# Mutations in a minibinder against UPF0102 protein GYA62_07950

The target was UPF0102 protein GYA62_07950 from Bacteroidota, possibly a single domain of it. Its binding site comprised a β-sheet face, an edge strand, and neighbouring loops and helices.

Target sequence: MNNSSHLDLGKRGEQIAVSYLVEKEYEIVETRWKHKHKEIDIIAKKNRTLVVVEVKTRSDNKYTQPEDAVDIKKQRFLTEAIEAFIQNYVDFDEIRFDIIAILLKQNEYTIYHIENAFEPV

Starting binder, 83 residues: MLKIVTVTARPDQSPEDFVRELEEAFGSGADAVIVKMRLDFSPEEIRKLRELIEELRRRNGSEALQFYLEILEQALRRREAQQ

This is the structural model for those sequences.
Amino acid sequence: MNNSSHLDLGKRGEQIAVSYLVEKEYEIVETRWKHKHKEIDIIAKKNRTLVVVEVKTRSDNKYTQPEDAVDIKKQRFLTEAIEAFIQNYVDFDEIRFDIIAILLKQNEYTIYHIENAFEPV
Amino acid sequence: MLKIVTVTARPDQSPEDFVRELEEAFGSGADAVIVKMRLDFSPEEIRKLRELIEELRRRNGSEALQFYLEILEQALRRREAQQ
């Protein structure tokens, strides 16, 4: 029953992250927000802080994406994308960049949430 | 209901104590671990944290811990490069 799980792994991870953030009282502003060739996994808000969330998901069935979990090119893209987003969204005081890492095991998962994982470039 | 453990990097805490708390949190059986990083880590603190994390990676074979420490190490590397 996991023949498509590799292709859907990112979607499962994002769904888990969204549910977790909602439980922690974040407002979900956008998911998979595209601007030109850039995409932000989740844009969330808590109080006056706009939070850009990158979701990293791995399963226990082999390491298929070990390399570029957080690279400088992606960080630059995220900075450029959020700068475009806030051209039309001004209801915030600060921006924070977080990573939510999710390890999927068969019928369980664990969450590792790093607040302030990196700064904009 | 998720069991959540939070580890906060405090200004009055040594890098050694922070990493020890991380290791304890990862071994606690929690469903989620939240790590609140400080924005004001000094270059020396970042270098020490990276050393401590690498030592922990070498002595611990847990797949979950390896994944989480890789993510944390990349975040610290990016902060170090920005200094």

The binder's second strand paired with target Ile111 to Glu115, while its third helix lay across the sheet. All structures and effects on binding were computed rather than measured. Each binder mutant was made from, and compared with, the reference: the best design so far.

## Tyrosine 68 to valine, isoleucine 71 to tryptophan

Predicted affinity was far lower. In the third helix, Val68 still touched target Tyr112 but lost the hydrogen bond to target Thr110. Trp71 reached additional target residues, Asp68 to Val70, while contacts with target Ile114 and Ala117 were lost elsewhere, suggesting that its bulk displaced the binder.

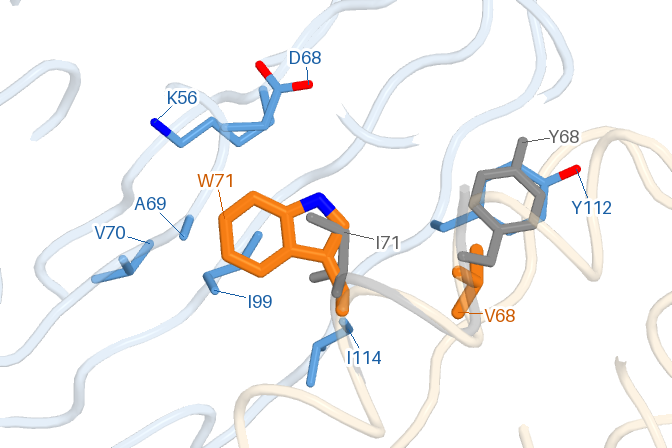
Tyrosine 68 to valine and isoleucine 71 to tryptophan near target Ile99 and Tyr112 (old side chains gray, new orange, target blue). The close-ups each come from a single predicted structure, whose polar contacts are dashed; the text goes by what most predictions agree on, which may be fewer bonds.

## Leucine 2 to threonine, tyrosine 68 to phenylalanine

The mutant ranked about level and was not kept. Thr2 gave up marginal N-terminal contacts. Phe68 lost the bond to target Thr110 but lay against target Tyr112 and Ile114, suggesting that the hydroxyl was dispensable.

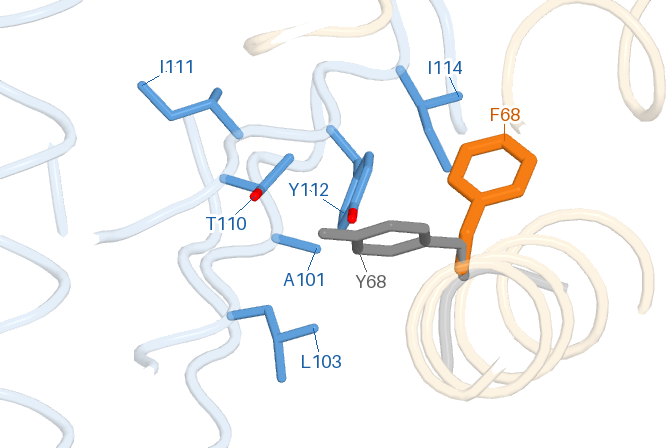
Tyrosine 68 to phenylalanine near target Thr110, Tyr112 and Ile114.

## Glutamate 70 to leucine, alanine 75 to tryptophan

This pair was far inferior by the score, and no reliable complex emerged. Helical Glu70 had only grazed the target, whereas Ala75 had sat against target Ala117, where tryptophan may not fit.

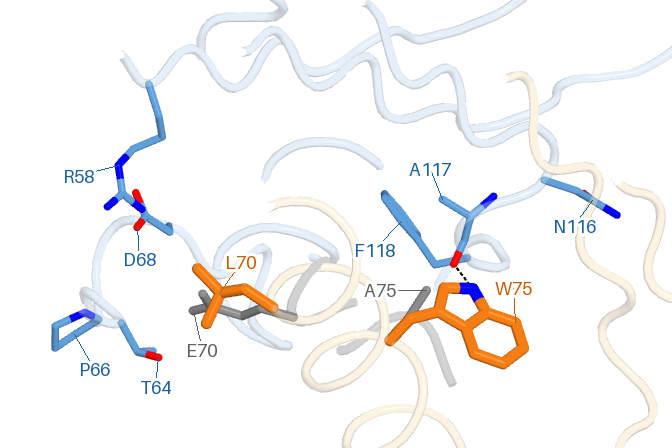
Glutamate 70 to leucine and alanine 75 to tryptophan near target Pro66 and Ala117.

## Glutamate 63 to aspartate, phenylalanine 67 to histidine, alanine 75 to proline

The mutant ranked far lower, and its placement was uncertain. Phe67 had covered target Ala101 and Leu103, a nonpolar patch probably less suited to histidine, and proline may have distorted the third helix.

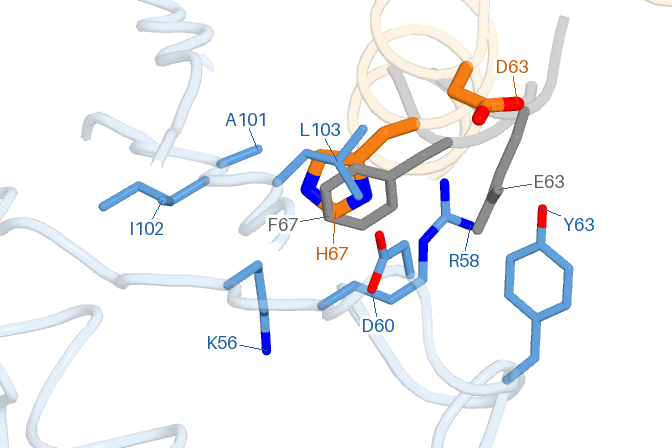
Phenylalanine 67 to histidine and glutamate 63 to aspartate, overlaid on the reference pose, near target Arg58 and Leu103.

## Glutamate 70 to threonine, glutamine 82 to asparagine

These helix mutations were expected to reduce affinity sharply. Thr70 gained a hydrogen bond to target Thr64, but the shorter Asn82 nearly lost target Glu119, and binder Tyr68 lost its bond to target Thr110. These mixed changes did not readily explain so large a drop.

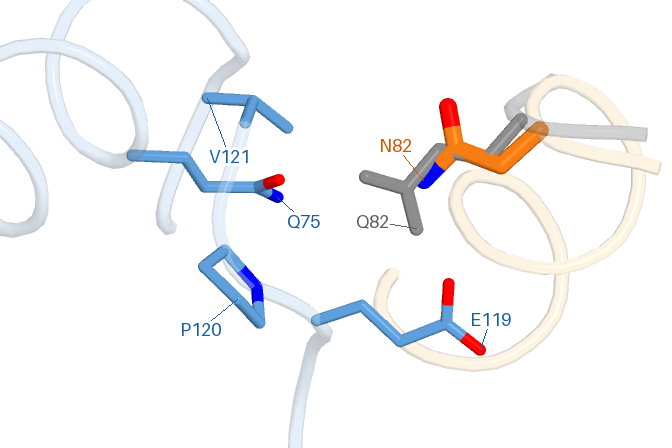
Glutamine 82 to asparagine near target Glu119.

## Lysine 3 to arginine, phenylalanine 67 to tryptophan

Predicted affinity was higher, and this mutant became the reference. Trp67 kept phenylalanine's contacts and added target Thr57 and Ile102, while binder Glu63 gained a salt bridge to target Arg58. Position 3 made no lasting contact, so fuller coverage by the larger ring was the likelier cause, though it was not tested alone.

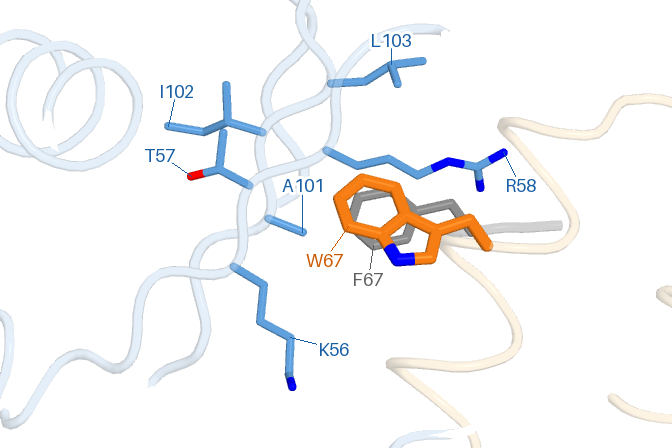
Phenylalanine 67 to tryptophan near target Thr57, Arg58 and Ile102.

## Valine 35 to leucine, lysine 36 to phenylalanine, arginine 79 to lysine

The mutant ranked far lower, with no dependable binding mode. Val35 and Lys36 had rested against target Tyr112 and Glu115, respectively, and bulkier replacements may have disturbed the strand pairing.

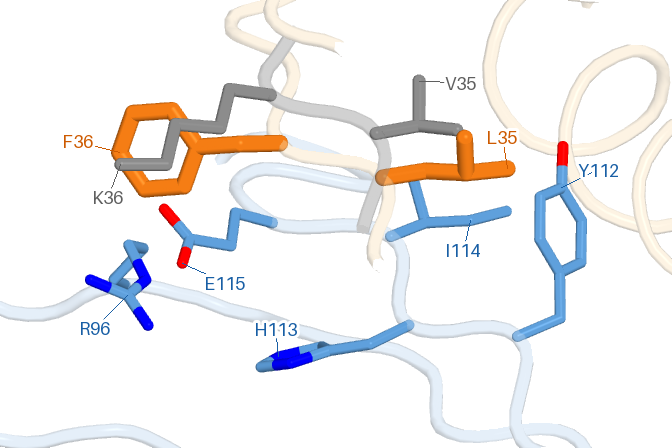
Valine 35 to leucine and lysine 36 to phenylalanine near target Tyr112 and Glu115.

## Valine 33 to asparagine, tyrosine 68 to valine, arginine 79 to serine

Predicted affinity fell steeply, and the binder could not be placed reliably. Val33 and Tyr68 had both met target Tyr112, and Arg79 had bonded to the backbone of target Asn116. Polar or shorter replacements probably undermined these contacts.

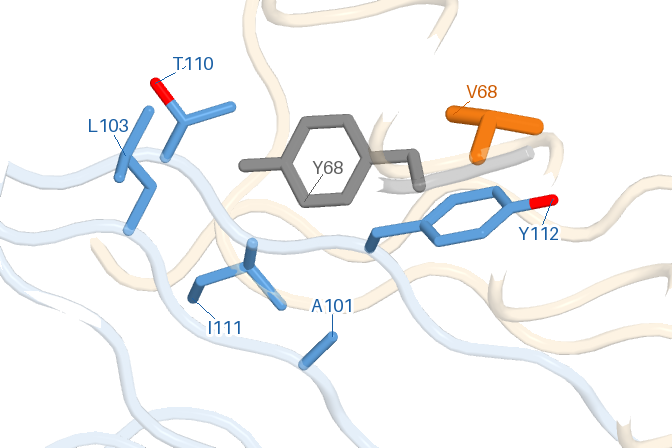
Tyrosine 68 to valine near target Thr110 and Tyr112.

## Valine 33 to glutamine, lysine 36 to asparagine, glutamate 63 to methionine

By the score, this mutant was far inferior, and its interface was unresolved. Glutamine and asparagine favor strands less than valine does, possibly weakening the pairing, and Met63 could not form the salt bridge to target Arg58.

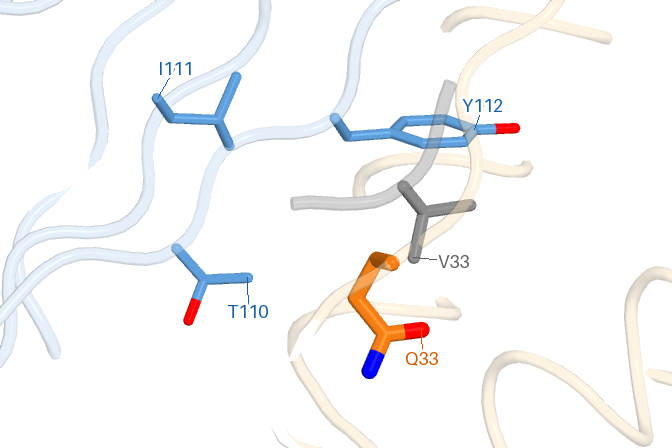
Valine 33 to glutamine near target Ile111 and Tyr112.

## Tyrosine 68 to histidine, leucine 72 to phenylalanine

The pair ranked far lower and gave no trustworthy complex. Both original helix residues had contacted target Tyr112, with Leu72 also meeting target Ile114. Added polarity or bulk may have spoiled this hydrophobic fit.

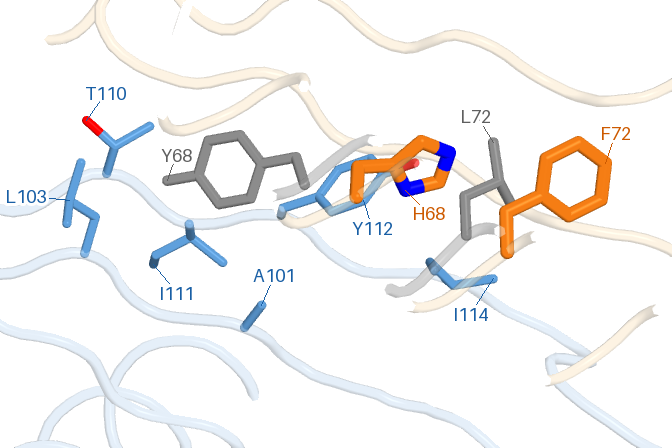
Tyrosine 68 to histidine and leucine 72 to phenylalanine near target Tyr112 and Ile114.

## Glutamate 63 to phenylalanine, tyrosine 68 to serine, arginine 77 to lysine

A large loss of affinity was predicted, with no clear bound arrangement. Arg77 had made no stable contact, so the likelier causes were removal of the charge facing target Arg58 and of the ring against target Tyr112.

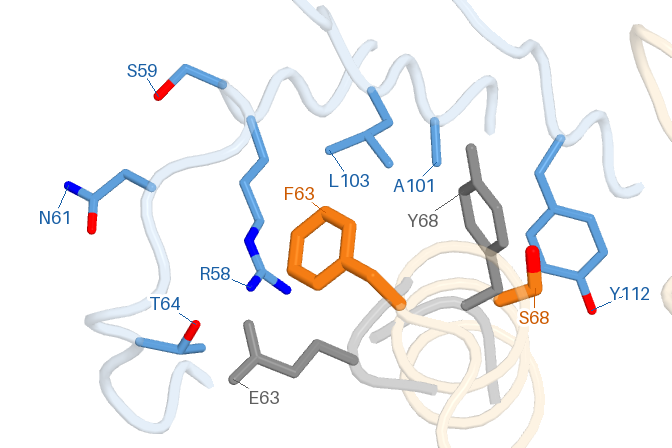
Glutamate 63 to phenylalanine and tyrosine 68 to serine near target Arg58 and Tyr112.

## Methionine 1 to serine, methionine 37 to leucine

This mutant was superior by the score and became the reference. In the pairing strand, Leu37 preserved methionine's packing against target Ile114 and its backbone bonds to target Glu115 and Asn116. Position 1 still only brushed target Glu23, so the contacts left the gain unexplained.

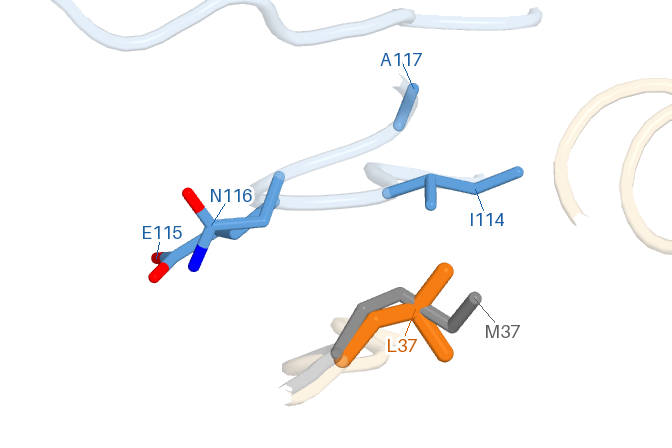
Methionine 37 to leucine near target Ile114 and Asn116.

## Valine 35 to proline, arginine 78 to glutamine

Predicted affinity was lower. Pro35, which has no amide hydrogen, lost the backbone bond to target His113, plausibly loosening the strand pairing. In the helix, position 78 exchanged target Phe118 for target Asp71.

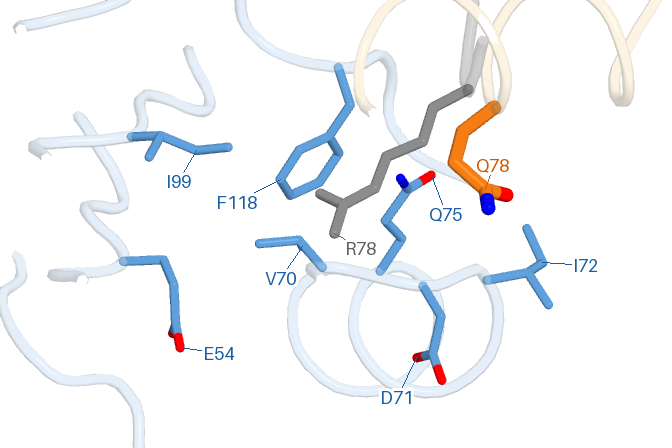
Arginine 78 to glutamine near target Asp71 and Phe118.

## Phenylalanine 26 to tyrosine, isoleucine 34 to leucine, valine 35 to arginine

The mutant ranked far lower and lacked a credible docked structure. Phe26, in the first helix, and Val35 had both pressed against target Tyr112, a setting probably ill suited to a long, charged arginine.

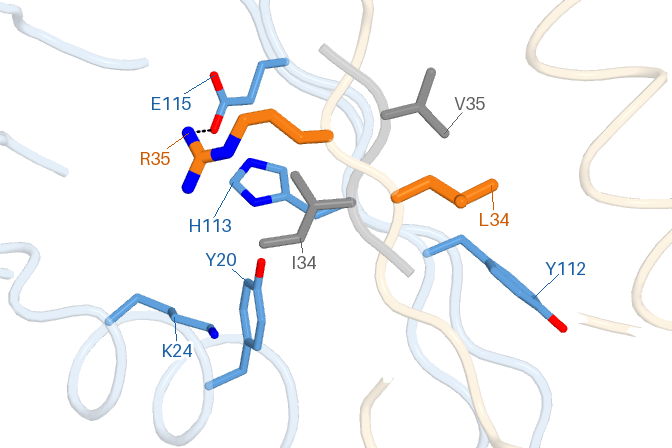
Isoleucine 34 to leucine and valine 35 to arginine near target Tyr112 and Glu115.

## Valine 35 to methionine, lysine 36 to alanine, glutamine 82 to glutamate

These mutations were expected to reduce affinity greatly, and the binding geometry was uncertain. The strand lost a β-branched residue and the lysine beside target Glu115, while Glu82 may have been repelled by target Glu119.

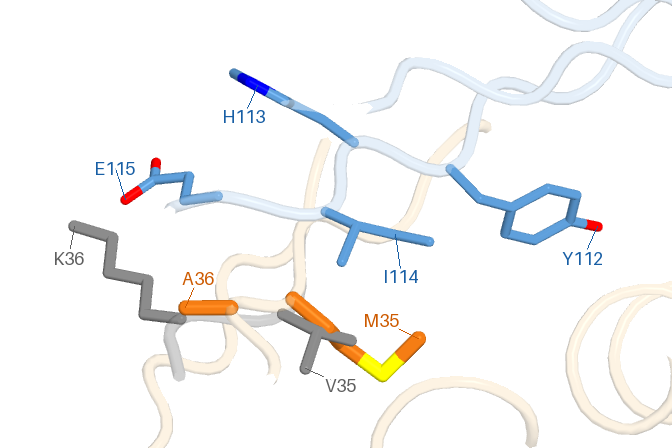
Valine 35 to methionine and lysine 36 to alanine near target Tyr112 and Glu115.

## Leucine 37 to histidine, glutamate 63 to arginine

Predicted affinity was essentially unchanged, and the reference stayed. His37 kept the backbone bonds and added target Ala117. Arg63 traded the salt bridge for contact with target Tyr63, and binder Trp67 lost some packing, so gains and losses may have cancelled.

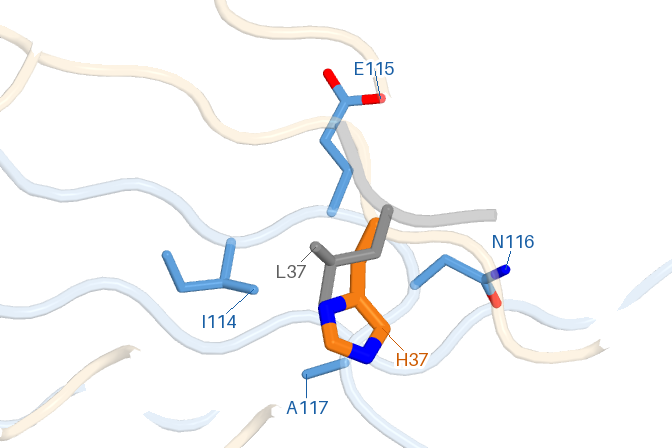
Leucine 37 to histidine near target Ile114 and Ala117.

## Glutamate 63 to asparagine, glutamate 70 to aspartate

The mutant ranked alongside the reference and was not adopted. Asn63 lost the salt bridge to target Arg58, suggesting that it contributed little, and Asp70 remained peripheral.

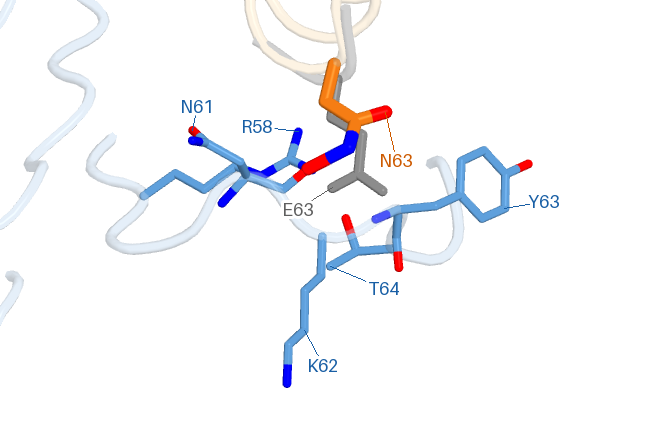
Glutamate 63 to asparagine near target Arg58 and Tyr63.

## Leucine 39 to serine, serine 62 to aspartate, arginine 79 to lysine

Together these were expected to enhance affinity, and they were kept. In a loop, Ser39 replaced leucine's packing with hydrogen bonds to target Asn116 and Glu119. Lys79 retained the bond to target Asn116 and added a salt bridge to target Glu119, while Asp62 made no persistent contact. Polar partners appeared to suit this target loop, although no mutation was isolated.

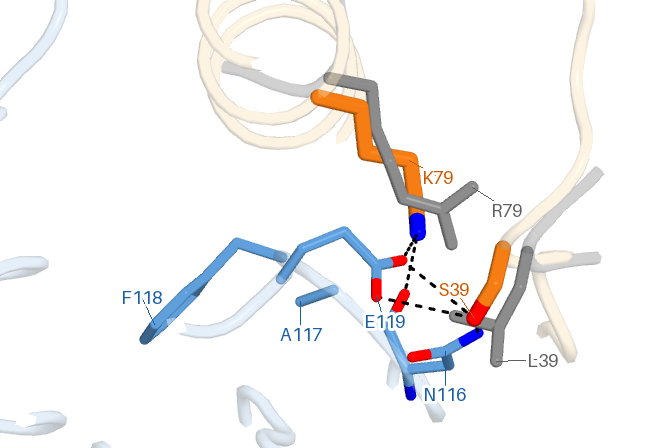
Arginine 79 to lysine and leucine 39 to serine near target Asn116 and Glu119.

## Final design and target preferences

The best design carried Ser1, Arg3, Leu37, Ser39, Asp62, Trp67 and Lys79, and ranked far higher than the start.

Final sequence: SLRIVTVTARPDQSPEDFVRELEEAFGSGADAVIVKLRSDFSPEEIRKLRELIEELRRRNGDEALQWYLEILEQALRRKEAQQ

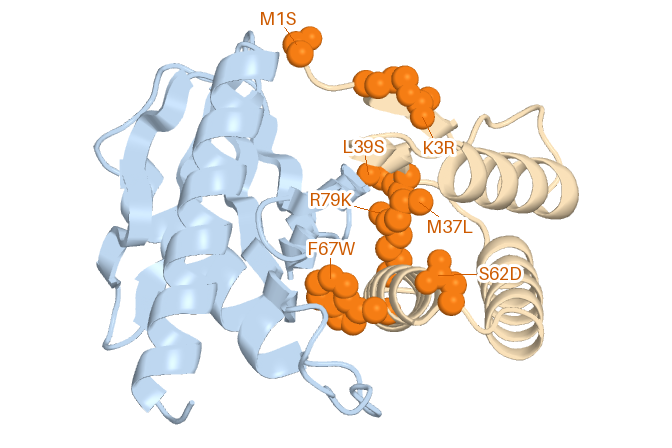
The final complex, with the target pale blue, the binder pale orange and mutated side chains as orange spheres.

The predictions favored a binder strand, residues 31 to 37, paired with target Ile111 to Glu115, with valines at 33 and 35 and leucine at 37. On the binder helix they favored a large aromatic at 67, tyrosine or phenylalanine at 68, aliphatic residues at 71 and 72, and a small one at 75. Facing target Asn116 and Glu119, they favored a small polar residue at binder position 39 and lysine at 79. Binder position 63 tolerated different charges.

The changes to avoid, all inferred from combined mutations, were replacing either strand valine, putting small residues or histidine at 68, adding bulk at 71, 72 or 75, and placing proline in the pairing strand or contact helix.